The target was a TIGR04076 family protein.

Target sequence: MYIKLIKKNLYEDLAKEYCQSEVTSCPAFSEGQEFITRFEKPEGFCDWAWNDIHKFVTVLLSGGNFSKDIFQGWMKDDKTMIACCTDAIRPVTFKIERIDE

Starting minibinder sequence: GEIEVEGVKIDYKVLESENSRLVIARLKDYALAIYYELKGPYAKIEILDFSSPPSILKEKYIPLEELKREGIRKILRRYLPELIELVRQ

Co-folded model of the target and the binder:
């Protein structure tokens, strides 16, 4: 599995309204940060984010895809999924890619 | 590997790392996953549904000693019927 952090977001209006102080984008990751794993949570990967995305990793490892059948018209290829963590204030978006060996 | 349950042949894989194992079987848009660490106390069993946006339908822990005693294939025979039932719906 290849995992890349492709986007960091911050919803400043939501942070201003609901957070006690000013917040920055996610401190757990750097934009463009890359991870390689067989199936385990990578070293230093945020637990919250892993809990949100590991099911997509499992689907891809099973031989599933997000491009065909009920996902027709979604992902461009059968090895990729784009998913984000559930931090609604400052979410991070990952590219999740199965590496065929 | 391959296993036959209720007349259905299902392929499974065993993925290995230094400290953990993942056993994974897929039937159509459903998967059974068994994850364990070699030195941990439990194996985690998940049933995933990706016939729609993916969700975890079931998550269960069993003692790793039970998995070691029974073997992977016997544990698969115990839980794969649930996968087959989901496909037949």

All structures were computer models, and all effects on binding were predicted from them rather than measured.

## Variant 1: adjacent prolines

The binder with Pro53Ser and Pro54Phe was predicted to bind far less avidly than the starting design. Binder Pro54 had rested against target Phe56 and Phe66, while its loop neighbour Pro53 only grazed target Phe71. The variant could not be placed reliably on the target. Removing both prolines may have loosened the loop, or phenylalanine may have been too bulky.

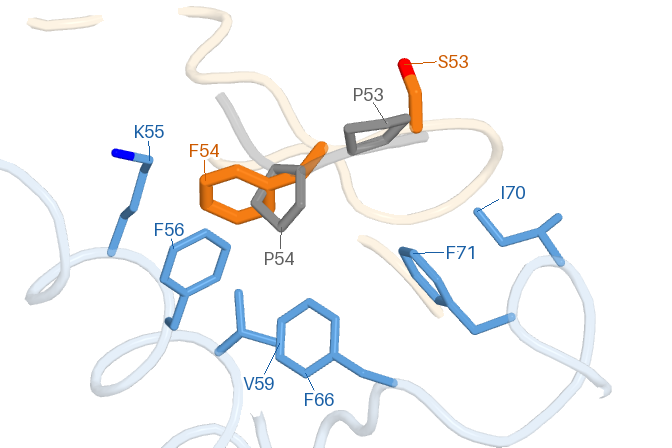
Pro54Phe and Pro53Ser, with old side chains gray, new ones orange, and target residues including Phe56, Phe66 and Phe71 blue. Each close-up shows one of several predicted models, with close polar atoms joined by dashes; some don't hold up in repeat predictions, and the text doesn't count them.

## Variant 2: related side chains

For Leu15Phe, Glu37Asp, Phe50Tyr and Ile56Val together, the prediction was, in two words, much worse. Binder Leu15 had contacted target Phe39 and Leu61, Phe50 had met target Val59 and Gly64, and Ile56 had lain against target Lys55; Glu37 had no consistent partner. No dependable complex emerged, perhaps because three nonpolar contacts were reshaped at once.

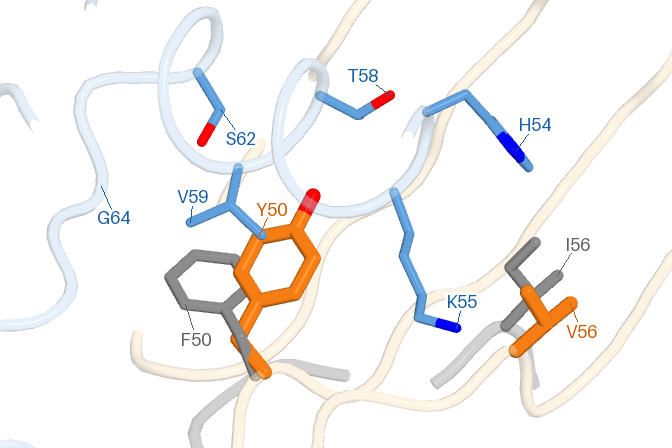
Phe50Tyr and Ile56Val near target Lys55, Val59 and Gly64.

## Variant 3: positions 16 and 17

In short, Glu16Arg with Ser17Lys gave weaker predicted binding. Binder Ser17 had touched target Phe39 and hydrogen-bonded to Glu40, whereas Glu16 had skimmed target Arg38 and Phe39. Lysine might seem a natural partner for a glutamate, but its long chain may not reproduce the geometry of a short hydroxyl. The variant's placement was too uncertain to confirm this.

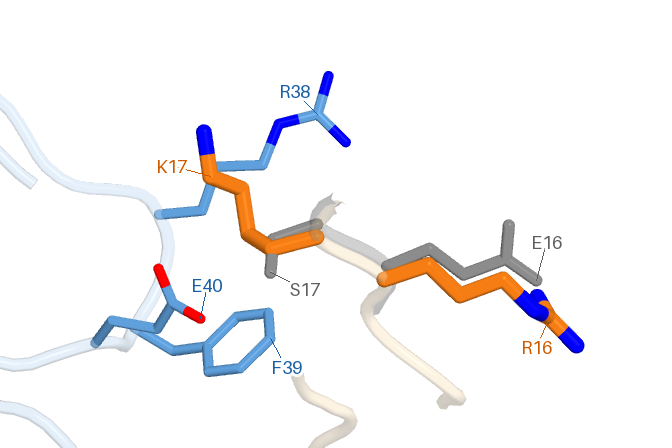
Ser17Lys and Glu16Arg beside target Arg38, Phe39 and Glu40.

## Variant 4: shorter side chains

With Arg26Ser and Ile56Val, computed binding worsened. Binder Ser26 kept arginine's hydrogen bond to the backbone of target Ser62 but lost its packing against Ser62 and Gly63. Binder Val56 scarcely reached target Lys55, and binder Ile24 lost its contact with target Thr58. Shortening both side chains probably left less surface buried.

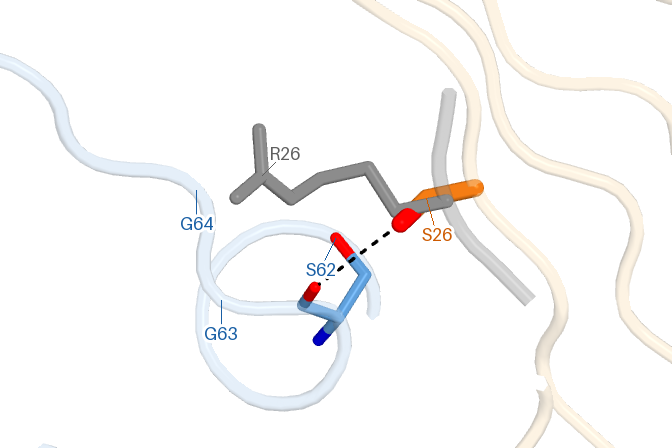
Arg26Ser beside target Ser62, Gly63 and Gly64.

## Variant 5: loop aromatics and strand charges

The binder carrying Lys13Ala, Glu16Asp, Ser51Tyr and Ser52Phe was expected to bind less avidly than the starting design. Alanine could not supply the side-chain hydrogen bond from binder Lys13 to the backbone of target Leu61, and two large rings replaced serines that had only brushed target Ile70. Either could have mattered, but no trustworthy arrangement was obtained.

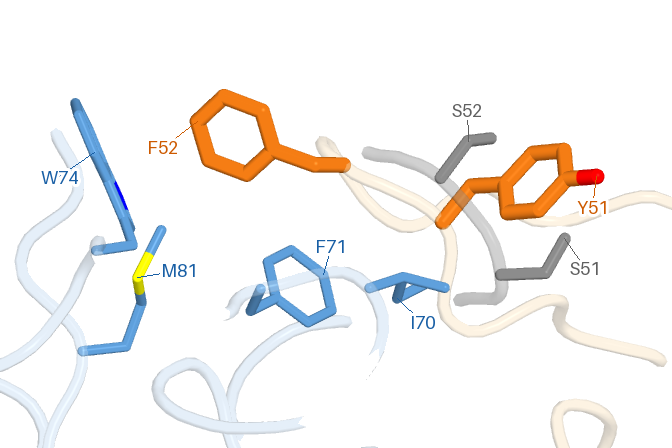
Ser52Phe and Ser51Tyr near target Ile70, Phe71, Trp74 and Met81.

## Variant 6: positions 24 and 48

The computed verdict on Ile24Gln with Leu48Tyr was far worse. Both original binder residues faced a target helix, Ile24 meeting Thr58, Leu61 and Ser62, and Leu48 meeting Lys55 and Thr58. A polar amide and a bulky ring plausibly fitted this surface less well than aliphatic groups, although the variant's own contacts remained unresolved.

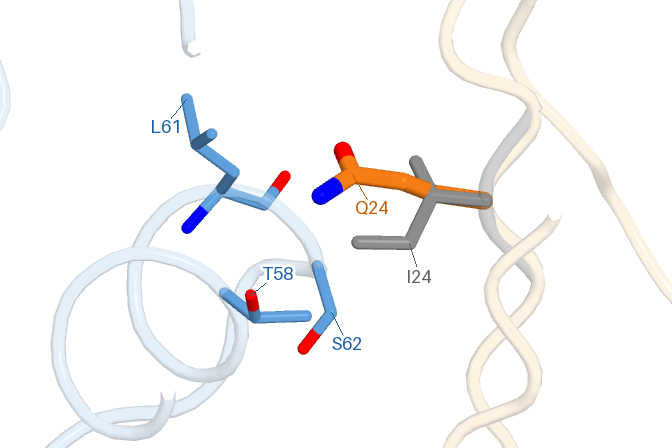
Ile24Gln, overlaid on the earlier design's pose, with target Thr58, Leu61 and Ser62.

## Variant 7: a loop glycine

Put briefly, Ser52Gly gave better predicted binding and became the best design so far. Like serine, glycine hardly touched target Ile70 and Phe71. However, binder Pro54 gained packing against target Lys55, and binder Arg26 moved its hydrogen bond from the backbone of target Ser62 to that of Gly63. Glycine permits unusual backbone angles, so it may have helped indirectly by letting the loop settle.

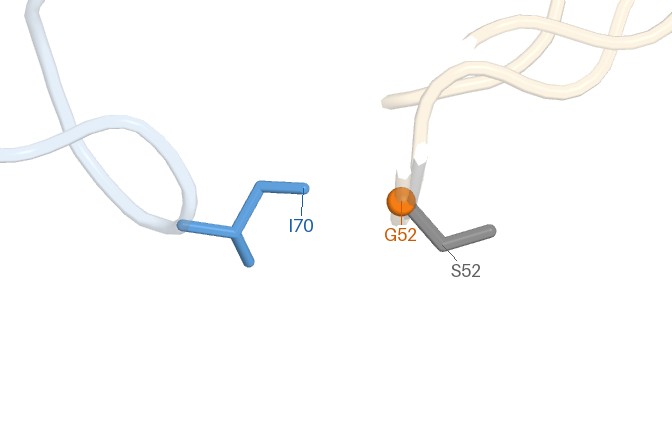
Ser52Gly near target Ile70.

## Variant 8: positions 16 and 54

When Glu16Arg and Pro54Asp were added to that design, modelled binding worsened sharply. Binder Pro54 had nestled against target Lys55, Phe56 and Phe66, and its backbone had hydrogen-bonded to Lys55, as that of binder Glu16 had to target Arg38. No reliable pose remained. Burying aspartate against aromatic rings is probably costly, though the arginine may also have contributed.

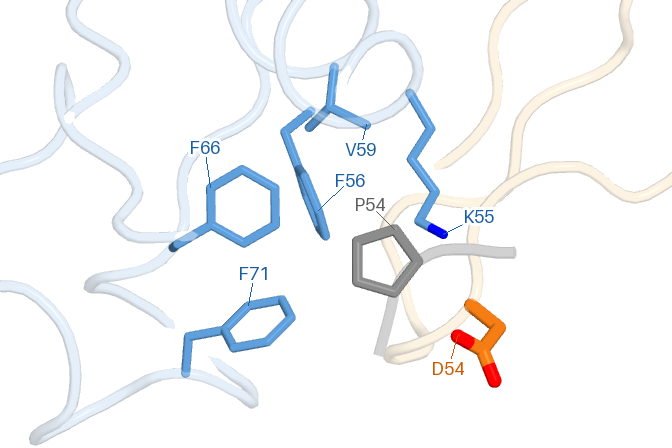
Pro54Asp among target Lys55, Phe56 and Phe66.

## Variant 9: positions 20 and 35

The binder with Ser20His and Tyr35Met was predicted to bind about as avidly as the best design so far, and was not kept. Both new residues still contacted target Phe39. Binder His20 touched target Glu40 without serine's hydrogen bond, while binder Ser17 gained contact with target Arg38, so small losses and gains may have cancelled.

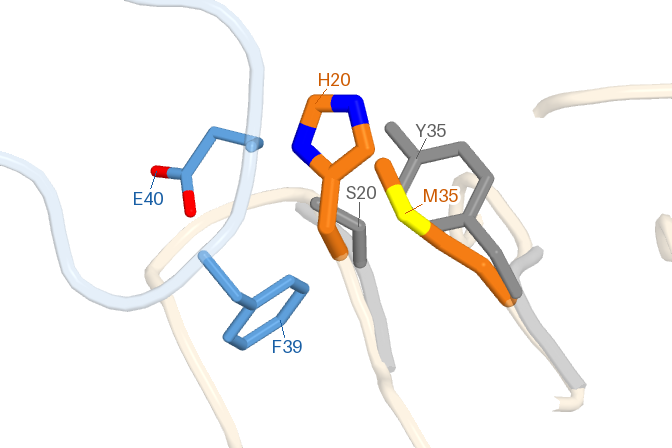
Ser20His and Tyr35Met beside target Phe39 and Glu40.

## Variant 10: an added hydroxyl

The prediction for Phe50Tyr alone was, in a word, worse. Binder Tyr50 preserved the contact with target Val59, added one with Gly64 and hydrogen-bonded to Ser62. These contacts did not explain the outcome. Possibly, stripping water from the hydroxyl cost more than its new bond returned.

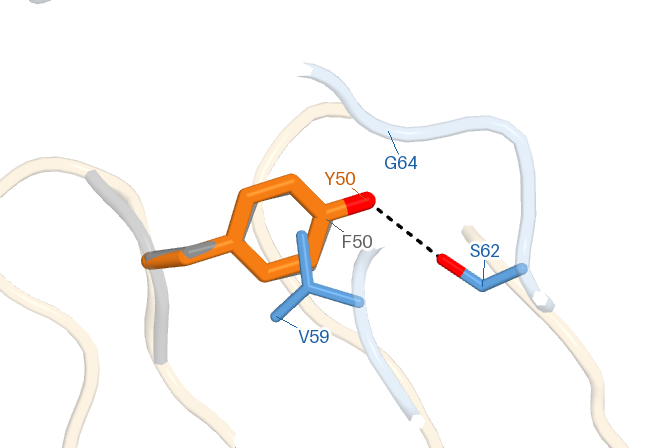
Phe50Tyr with target Val59, Ser62 and Gly64.

## Variant 11: peripheral positions

In brief, Glu16Val, Asp29Asn, Ala31Val and Lys44Arg gave stronger predicted binding, and all were carried forward. Binder Val31 packed against target Ser62, which alanine had scarcely reached, and Val16 retained the backbone hydrogen bond to target Arg38. Binder Asn29 began to graze target Ile70 and Phe71, while Arg44, like lysine, only skirted target His54.

Elsewhere, binder Arg26 and Phe50 gained contact with target Gly64, and the arginine's hydrogen bond returned to the backbone of target Ser62. Closer packing was a plausible cause, but no single substitution could be credited.

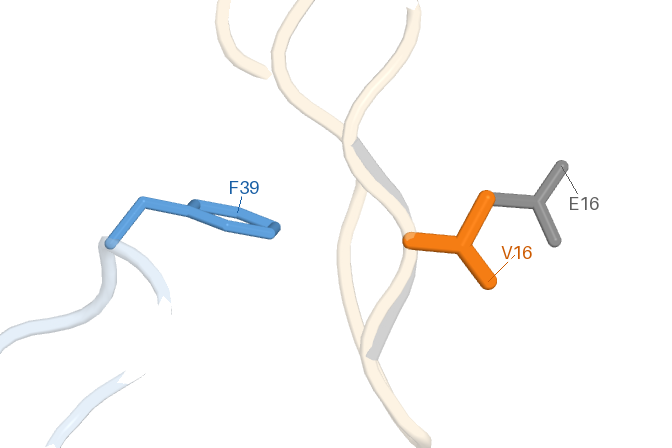
Glu16Val near target Phe39.

## Variant 12: exchanging rings and chains

With Lys13Met, Asn29Tyr, Leu48Tyr and Phe50Leu, predicted binding deteriorated greatly. Binder Met13 lost the hydrogen bond to target Leu61, and Leu50 kept target Val59 but gave up Gly64 and Phe71. Binder Tyr48 still met target Lys55 and Thr58, while Tyr29 only brushed target Asp69 and Ile70.

Despite some new packing elsewhere, binder Ser20 and Ile24 lost target Phe39 and Thr58, respectively, and Arg26 lost its hydrogen bond to target Ser62, suggesting a broadly disturbed fit.

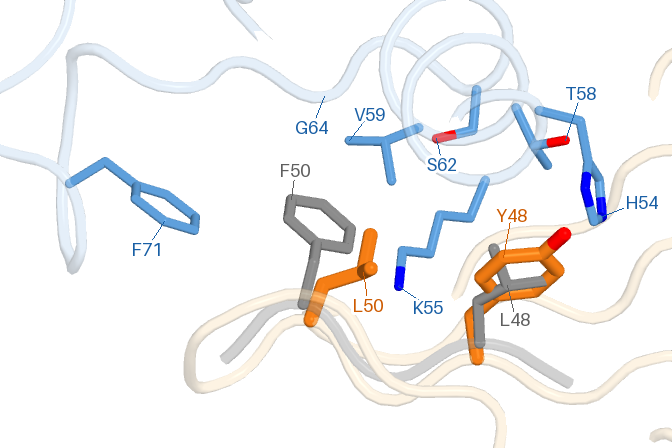
Phe50Leu and Leu48Tyr with target Lys55, Thr58, Val59, Gly64 and Phe71.

## Variant 13: position 13

The binder with Lys13Arg was expected to bind roughly as avidly as the best design so far, which kept its lysine. Arginine made the same hydrogen bond to the backbone of target Leu61, suggesting that either long, positively charged donor could serve.

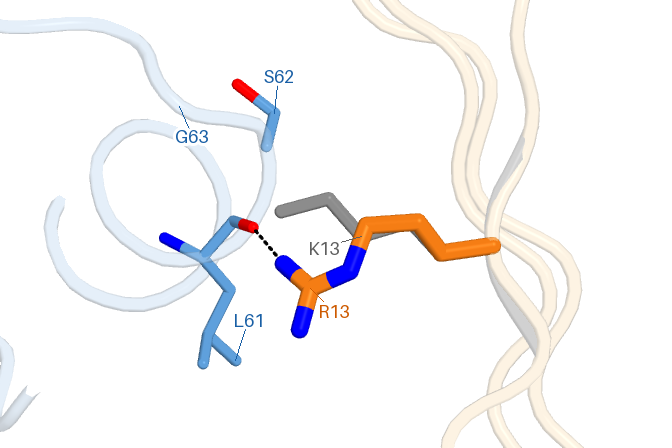
Lys13Arg beside target Leu61, Ser62 and Gly63.

## Variant 14: positions 48 and 51

For Leu48Ile with Ser51Lys, the one-word prediction was better, and both were retained. Binder Ile48 kept leucine's contacts with target Lys55 and Thr58, while Lys51 lay against target Ile70, which serine had merely grazed. Binder Asn29 also gained packing on Ile70, as did binder Val31 and Pro54 on target Val59. Lysine's hydrocarbon stem may have covered the nonpolar Ile70, though the two substitutions were not tested separately.

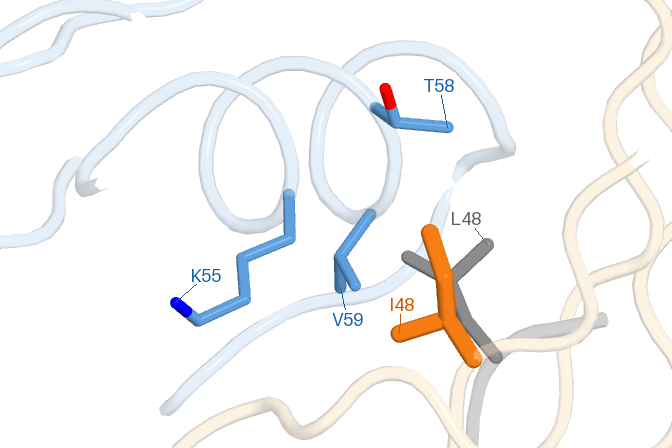
Leu48Ile with target Lys55, Thr58 and Val59.

## Variant 15: a helix charge

The short answer for Glu85Arg was little predicted change, and it was not adopted. In the binder's second helix, neither side chain made lasting contact with the target, which probably explains why reversing the charge mattered so little.

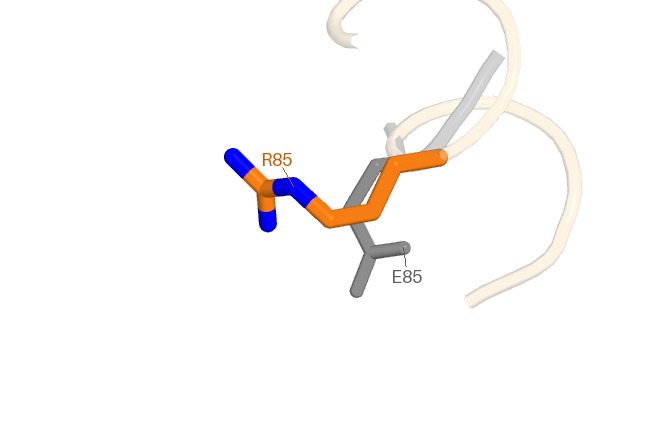
Glu85Arg, with no target residue near enough to be drawn.

## Variant 16: across the interface

With Leu15Ile, Arg26Gly, Glu46Tyr and Pro54Arg, computed binding fell steeply, and no credible complex was found. Glycine removed the binder side chain that had spanned target Ser62 to Gly64, and tyrosine replaced the hydrogen-bond partner of target His54. Binder Arg54 brought charge where proline had met target Phe56 and Phe66, while Ile15 altered the branching beside target Phe39 and Leu61. Any of these could have contributed.

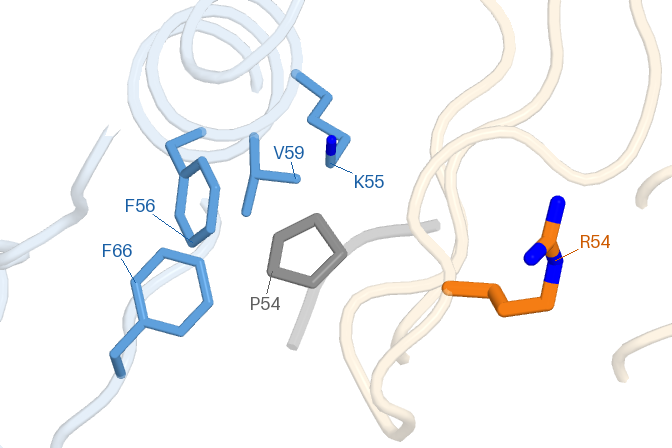
Pro54Arg, overlaid on the earlier design's pose, with target Lys55, Phe56, Val59 and Phe66.

## The resulting design

The best design overall was variant 14, which carried Glu16Val, Asp29Asn, Ala31Val, Lys44Arg, Leu48Ile, Ser51Lys and Ser52Gly. Its interface was modelled with confidence, and its predicted binding was far better than that of the start.

Final sequence: GEIEVEGVKIDYKVLVSENSRLVIARLKNYVLAIYYELKGPYARIEIIDFKGPPSILKEKYIPLEELKREGIRKILRRYLPELIELVRQ

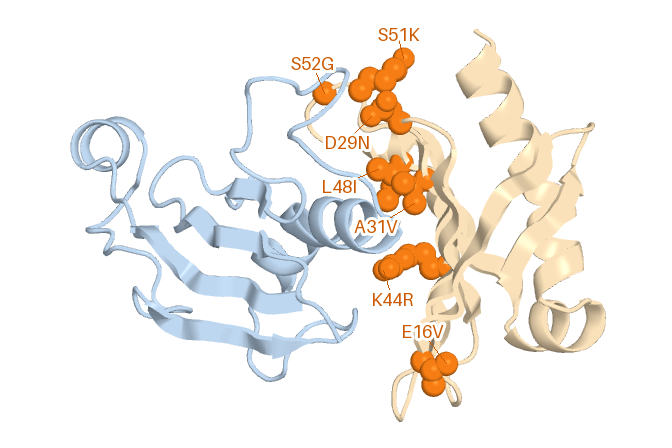
The final complex, with the target pale blue, the binder pale orange, and side chains differing from the start as orange spheres.

The predictions favored a binder that covered the target helix from Lys55 to Ser62 with nonpolar groups: aliphatic residues at 24, 31 and 48, phenylalanine at 50, and proline at 54, which also met target Phe66. Binder Leu15, Leu22 and Tyr35 covered target Phe39. Polar contacts came from lysine or arginine at 13 and arginine at 26, both bonding to the target backbone, from serines at 17 and 20 facing target Glu40, and from Glu46 facing target His54. His20 and Met35 were tolerated as a pair. In the binder's loop, glycine was favored at 52, as was lysine at 51 in company with Ile48.

The predictions argued directly against tyrosine at binder position 50. They also disfavored every variant that replaced Pro54, shortened Arg26, removed the donor at 13, made position 24 polar or put tyrosine at 48, although each of these warnings rested on combined substitutions.